# Designing a minibinder for a Robiginitomaculum RNA-binding protein

The target is an RNA-binding protein from Robiginitomaculum sp.

Target sequence: MSEAEGSLRLDLWLYRTRFFKTRTLATAFAAKGKVRISRFGAVRRAKNGAAHVQADDVLTFAQKQRITMIKVLAMPERRGPATEAGQCYEPVEEKHV

Starting binder: EEKISEKKAKKLVRKADKKGKPPSNVKGLKDNEVAHFIFAFYDPEKKDWDVFAVIEATVKESKSLVRLIERHAGGSPGDRILALDLTAEELRQ

Backbone model:
Amino acid sequence: MSEAEGSLRLDLWLYRTRFFKTRTLATAFAAKGKVRISRFGAVRRAKNGAAHVQADDVLTFAQKQRITMIKVLAMPERRGPATEAGQCYEPVEEKHV
Amino acid sequence: EEKISEKKAKKLVRKADKKGKPPSNVKGLKDNEVAHFIFAFYDPEKKDWDVFAVIEATVKESKSLVRLIERHAGGSPGDRILALDLTAEELRQ
Repeated sequence: MSEAEGSLRLDLWLYRTRFFKTRTLATAFAAKGKVRISRFGAVRRAKNGAAHVQADDVLTFAQKQRITMIKVLAMPERRGPATEAGQCYEPVEEKHV
Repeated sequence: EEKISEKKAKKLVRKADKKGKPPSNVKGLKDNEVAHFIFAFYDPEKKDWDVFAVIEATVKESKSLVRLIERHAGGSPGDRILALDLTAEELRQ
């Protein structure tokens, strides 16, 4: 219960936050090993979708010839509407450097 | 639309690394010029580069992306980031 609220599988997080339309697409993408997770100032490559994300993680990945860089704010319990999904992360932008 | 294979992109990154090409500087292009850039991270466990992305961007955008990625995606010791511009010939396979 509290573990699920404190962290979530990467593929499930990507699906629930609407970065991918289906769970299967999120899992396949994450399996490429091209999502990087920054946690406590250290960066690692997520091996696949089983890697866990938590609040304050920064996720970096490339999608449709764009690089997405976002800070995780919350672990959604379901795939809700876009407004709910958008509350779960915030973009990382140059002005915060 | 596939422009360059990951295997070929990795070979180009290795070549640029051996020549000491600066990862955030693009010689001969102005900041507002658009080019295709390979972004890659060095994996010290594999002792090899992992191609992360090939994107189309201006030189200025690529420099900003390198800085942002270094801060948030490549800050571990042993991780290195390379942004390498591609010529038209290199984009063709």

Every structure and outcome here is a computed prediction, not a laboratory measurement.

## 1. Phe41→Tyr + Ala53→Phe + Arg71→Met

In the starting binder, our first baseline, Phe41 rests against target Arg36, Ala53 meets target Ile67, and Arg71 has no consistent partner. What do these swaps do?

Prediction: The mutant is expected to be a much weaker binder, with no reliable placement on the target. Phe53 may crowd Ile67, but its effect is not isolated.

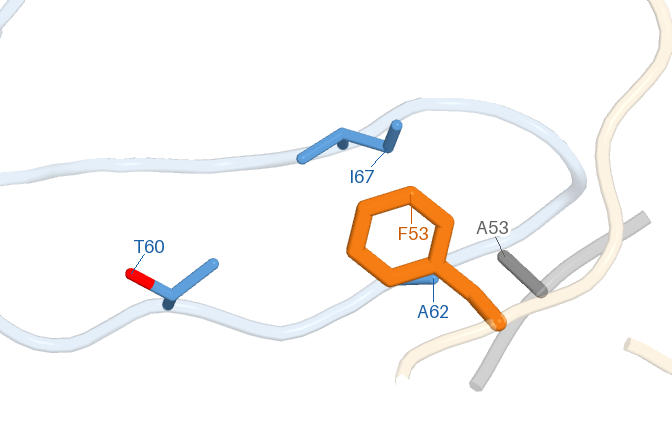
Ala53→Phe near target Thr60, Ala62 and Ile67, with the old side chain gray, the new one orange and target residues blue. In every panel, a dashed line is a polar contact in that particular model; some don't hold up in repeat predictions, and the text doesn't count them.

## 2. Leu65→Ile

Leu65, in the binder's second helix, lies against target Ile67. Does branching closer to the backbone matter?

Prediction: A stronger binder is expected, and it becomes the baseline. Ile65 keeps the same partner, while binder Asp50 gains a salt bridge to target Arg36. Nearby contacts come and go, suggesting that the helix settles differently.

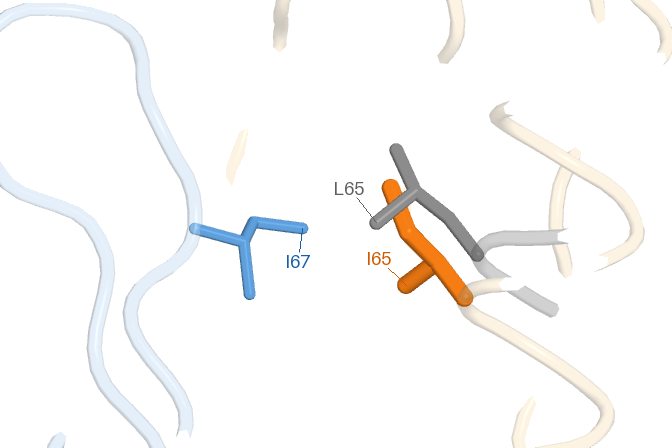
Leu65→Ile beside target Ile67.

## 3. Ala73→Phe

Ala73, in the same helix, only grazes target Gly41, Ala42 and Val43. What happens with a ring here?

Prediction: Expected binding is about the same, so the baseline stays. Phe73 reaches across target strands, including Val43, Val58, Thr60 and Met69. However, binder Ile69 loses target Thr60 and binder Gly74 loses a backbone hydrogen bond, perhaps cancelling the gain.

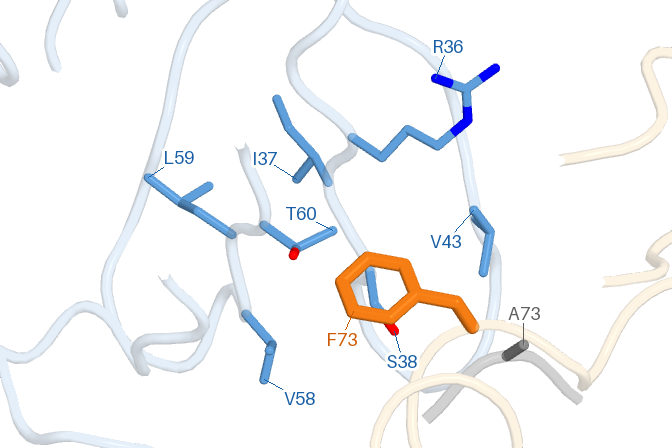
Ala73→Phe among target Arg36, Val43, Val58 and Thr60.

## 4. Phe41→Ala + Leu68→Tyr + Arg71→Tyr

Phe41 contacts target Arg36, Leu68 meets target Met69, Val92 and Glu93, and Arg71 skims target Glu93 to Lys95. How does removing one ring and adding two fare?

Prediction: This is expected to be a far weaker binder, and its docking is uncertain. Lost packing at 41 or crowding at 68 could be responsible.

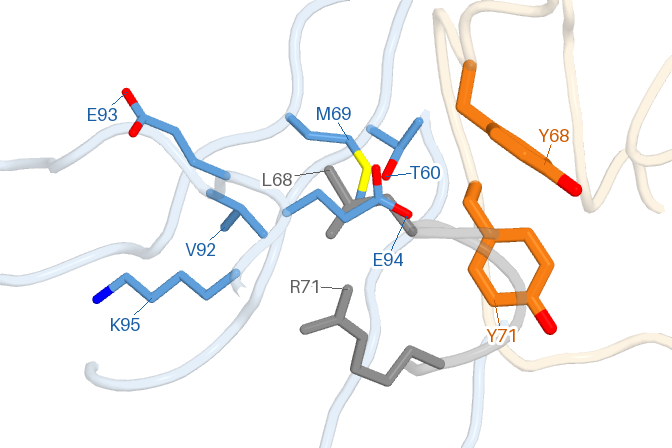
Leu68→Tyr + Arg71→Tyr, overlaid on the baseline's pose, near target Met69, Val92 and Glu93.

## 5. Ala57→Gln + Ile69→Leu + Ala73→Phe

Ala57 has no regular partner, Ile69 touches target Thr60 and Met69, and Ala73 brushes the target near Val43. How do these swaps work together?

Prediction: The mutant is expected to be a stronger binder and takes over as baseline. Phe73 makes its broad contact, Leu69 retains Thr60 and Met69, and Gln57 stays unpaired. Since Phe73 alone changed little, Leu69 may accommodate the ring better, though Gln57 could also contribute.

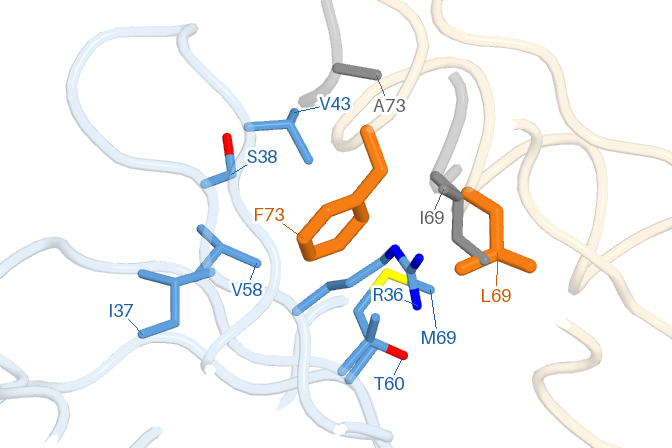
Ala73→Phe + Ile69→Leu with target Val43, Val58, Thr60 and Met69.

## 6. Val51→Ile + Ala53→Leu + Arg67→Gln

Val51 makes a backbone hydrogen bond to target Lys34, Ala53 touches target Ile67, and Arg67 forms a salt bridge with target Glu94. What follows from changing all three?

Prediction: Expect a much weaker binder, with no dependable bound structure. Glutamine cannot form that salt bridge, and position 53 may lack room for leucine.

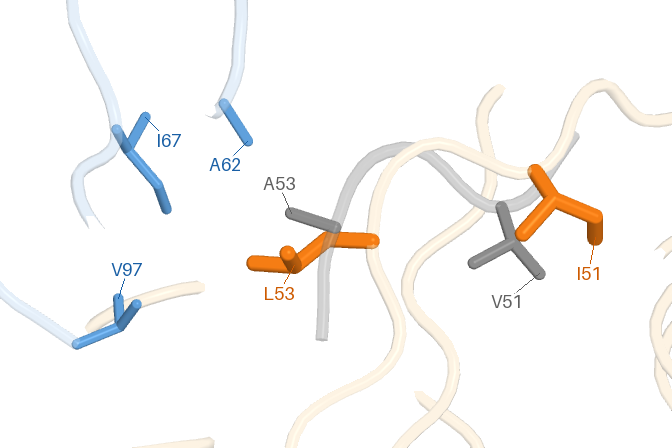
Ala53→Leu + Val51→Ile near target Ala62 and Ile67.

## 7. Val51→Ala + Arg67→Tyr + Leu68→Tyr

Val51 bonds to target Lys34, Arg67 pairs with target Glu94, and Leu68 lies along target Met69 and Val92 to Glu94. Where do these swaps lead?

Prediction: A far weaker binder is expected, without a clear docking position. Removing Arg67's charge and enlarging Leu68 have each now appeared in two such mutants, but neither is tested alone.

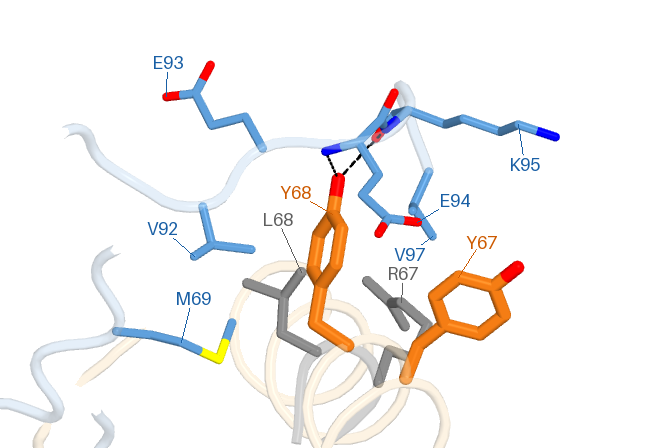
Leu68→Tyr + Arg67→Tyr near target Met69, Val92 and Glu94.

## 8. Phe41→Tyr

Phe41, on the binder's first strand, leans on target Arg36. What does adding a hydroxyl do?

Prediction: The mutant is expected to be a weaker binder. Tyr41 still meets Arg36, but binder Glu56 loses its backbone hydrogen bond to target Gln65. The hydroxyl may nudge the sheet, though the contacts give no clear cause.

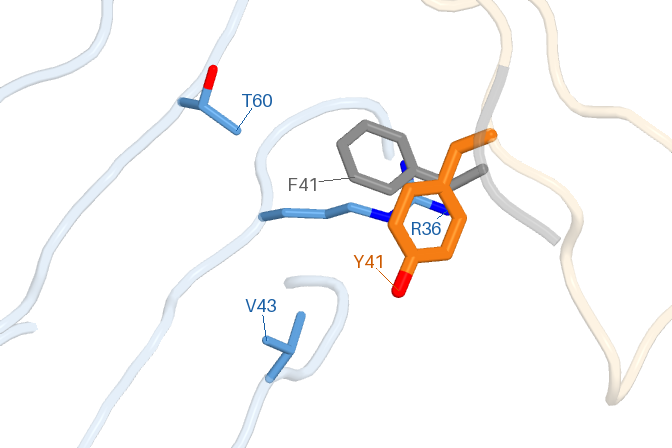
Phe41→Tyr near target Arg36, Val43 and Thr60.

## 9. Ile55→Phe

Ile55, on the second strand, covers target Gln65, Arg66 and Ile67. How does an aromatic side chain compare?

Prediction: It is expected to make a much weaker binder. Phe55 adds target Ala62, but binder Ser64 loses its hydrogen bond to target Glu94, and binder Leu68 leaves target Val92 and Glu93. The bulk probably displaces the second helix.

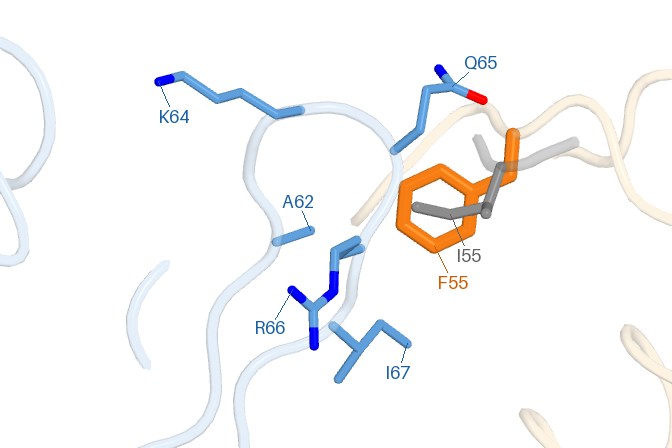
Ile55→Phe with target Ala62, Gln65, Arg66 and Ile67.

## 10. His72→Leu

His72 touches target Val58 and Val92 and makes a backbone hydrogen bond to target Ser38. Does a purely nonpolar residue suit this spot?

Prediction: A weaker binder is expected. Leu72 keeps only Val58, and binder Leu69 and Phe73 also lose contacts. Histidine's flat, polar ring may help seat this end of the helix.

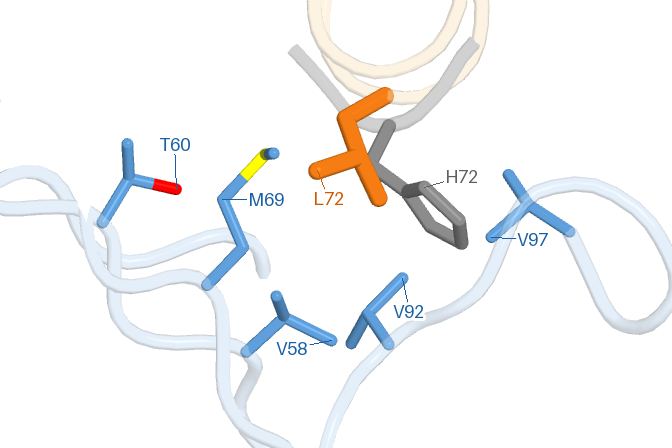
His72→Leu near target Val58, Met69 and Val92.

## 11. Phe52→Tyr + Val54→Ala + Leu69→Arg

Phe52 meets target Thr60, Phe61 and Ile67, Val54 grazes target Gln65, and Leu69 sits on target Thr60 and Met69. What is the combined effect?

Prediction: The result is expected to be a far weaker binder, with no trustworthy placement. Burying Arg69's charge against a largely nonpolar patch is one plausible cause.

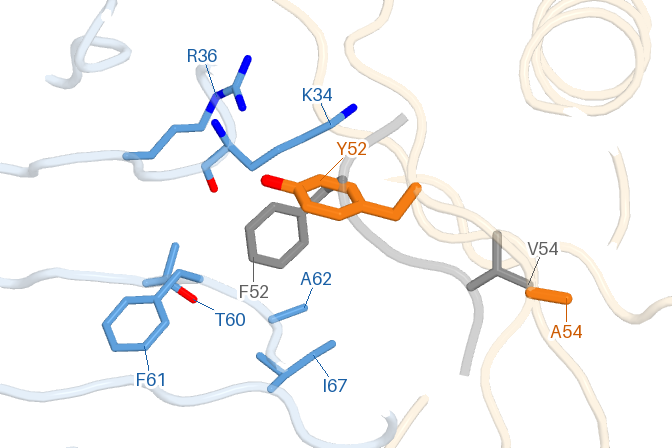
Phe52→Tyr + Val54→Ala, overlaid on the baseline's pose, near target Thr60, Phe61 and Ile67.

## 12. Phe73→Trp

Phe73 spans target Arg36 to Ser38, Val43, Val58 to Thr60, and Met69. What does a larger ring do?

Prediction: This mutant is expected to be a much weaker binder. Trp73 retains only Arg36, Val43 and Thr60, and binder Leu69 loses Thr60. Tryptophan seems too big to settle where phenylalanine does.

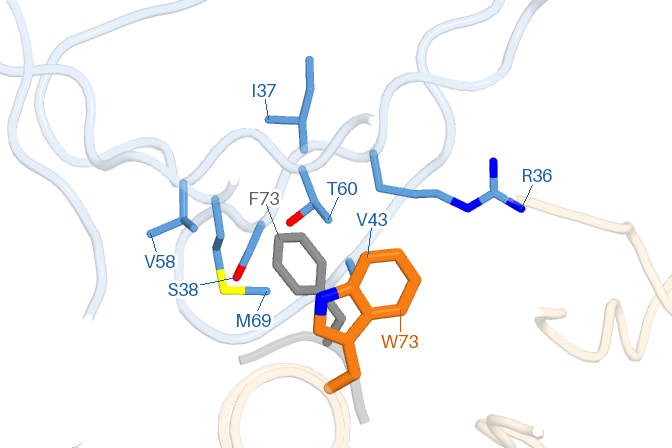
Phe73→Trp among target Arg36, Val43, Val58 and Thr60.

## 13. Glu6→Arg + Phe52→Asp + Glu56→His

Glu6 forms a salt bridge with target Lys34, Phe52 touches target Thr60, Phe61 and Ile67, and Glu56 makes a backbone hydrogen bond to target Gln65. How does rearranging charges play out?

Prediction: Expect a weaker binder. Arg6 puts positive charge beside Lys34, Asp52 trades the ring's partners for Lys34, and His56 is unpaired. Repulsion and lost packing may both contribute.

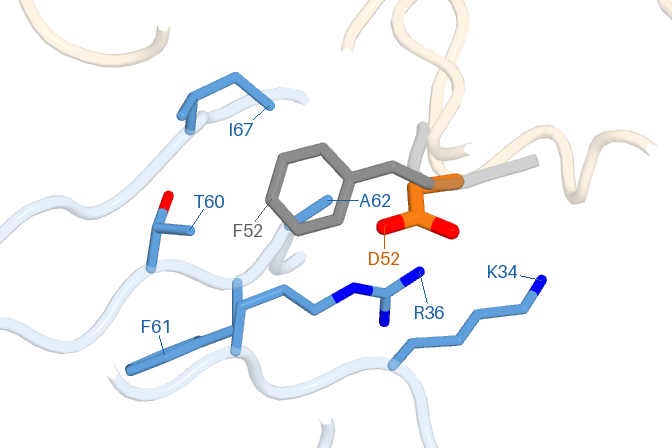
Phe52→Asp near target Lys34, Thr60, Phe61 and Ile67.

## 14. Glu2→Leu + Lys46→Glu + Phe52→Ile

Glu2 has no steady partner, Lys46 sits near the like-charged target Arg45, and Phe52 lies on target Thr60, Phe61 and Ile67. What do these swaps bring?

Prediction: The mutant is expected to be a stronger binder, making it the new baseline. Leu2 stays unpaired, Glu46 just brushes Arg45, Ile52 keeps Ile67, and binder Phe41 gains Thr60. Relieved repulsion or a better fit could explain the gain.

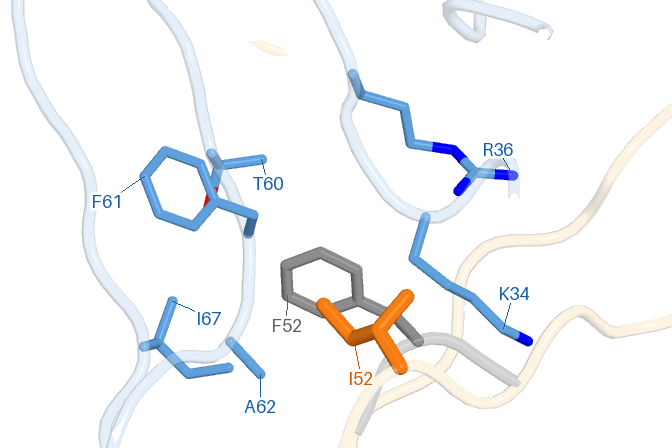
Phe52→Ile near target Lys34, Thr60, Phe61 and Ile67.

## 15. Glu6→Asp + Asp79→Ser + Asp85→Tyr

Glu6 pairs with target Lys34, Asp79 skims target Val43, and Asp85 has no regular contact. What comes of shortening one acid and replacing two?

Prediction: A much weaker binder is expected. Asp6 keeps the salt bridge and Ser79 and Tyr85 are unpaired, but binder Phe41 loses target Arg36 and Thr60. The contacts do not reveal which swap is responsible.

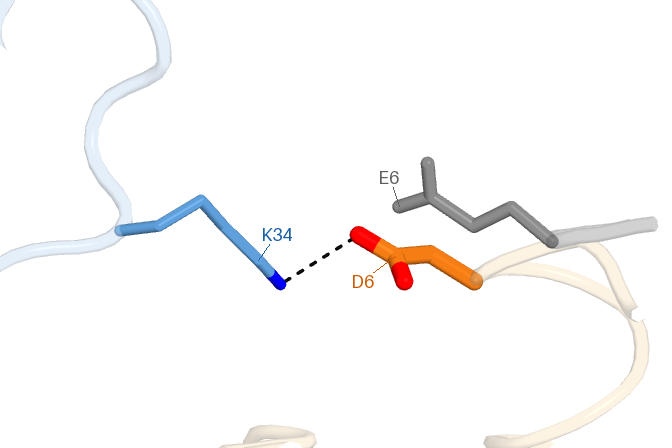
Glu6→Asp beside target Lys34.

## 16. Glu56→Lys + Ser62→Thr + Asp85→Tyr

None of these binder residues steadily touches the target in the baseline. Does changing them matter?

Prediction: This is expected to be a stronger binder, and it replaces the baseline. The new residues remain unpaired. Binder His72 gains target Met69 and binder Glu1 loses a backbone hydrogen bond to target Gln65, which leaves the improvement unexplained.

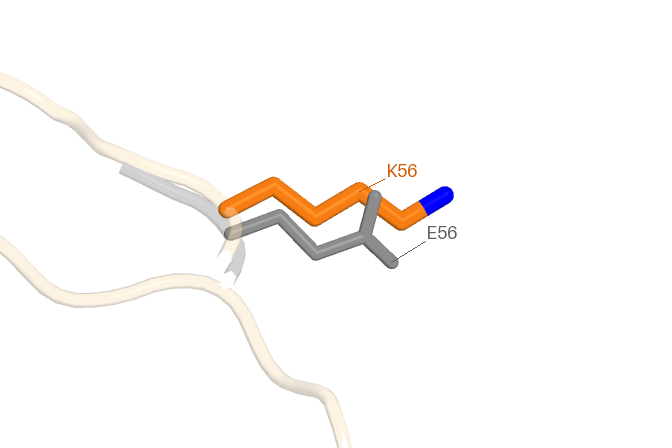
Glu56→Lys, with no target residue close enough to draw.

## What this target wants

The best design is mutant 16, which carries the swaps from mutants 2, 5, 14 and 16. It is expected to be a much stronger binder than the starting design.

Final binder: ELKISEKKAKKLVRKADKKGKPPSNVKGLKDNEVAHFIFAFYDPEEKDWDVIAVIKQTVKETKSIVRLLERHFGGSPGDRILALYLTAEELRQ

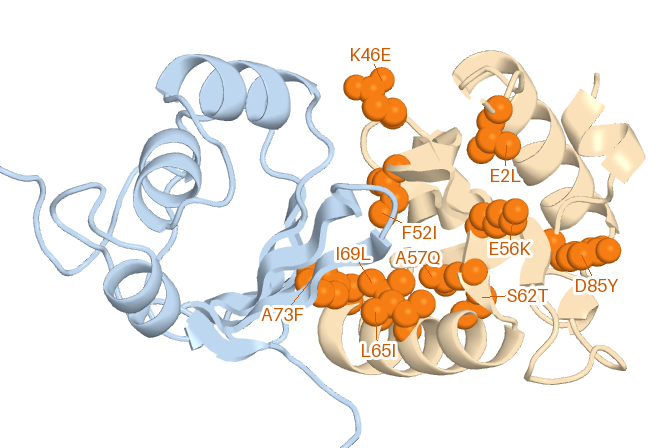
The final complex, with the target pale blue, the binder pale orange and changed side chains as orange spheres.

The predictions favor a snug nonpolar center. Binder Ile52, Ile55 and Ile65 gather around target Ile67, while Leu68 and Leu69 cover target Met69. Phenylalanine suits position 41, against target Arg36, and position 73, across the target's strands, when accompanied by Leu69 and Gln57. Position 72 favors histidine, which combines packing with a hydrogen bond.

Around that center, the favored design matches charges: binder Glu6, Asp43, Glu45 and Asp50 face target Lys34, Arg45, Lys47 and Arg36, respectively, and binder Arg67 pairs with target Glu94. Binder Val51 and Ser64 add hydrogen bonds.

Single swaps argue against Tyr41, Phe55, Leu72 and Trp73 in the binder. Combined swaps suggest, less firmly, avoiding bulk at 53 and 68, charge at 52 and 69, loss of Arg67, and positive residues at 6 and 46. Throughout, the predictions favor fit over sheer side-chain size.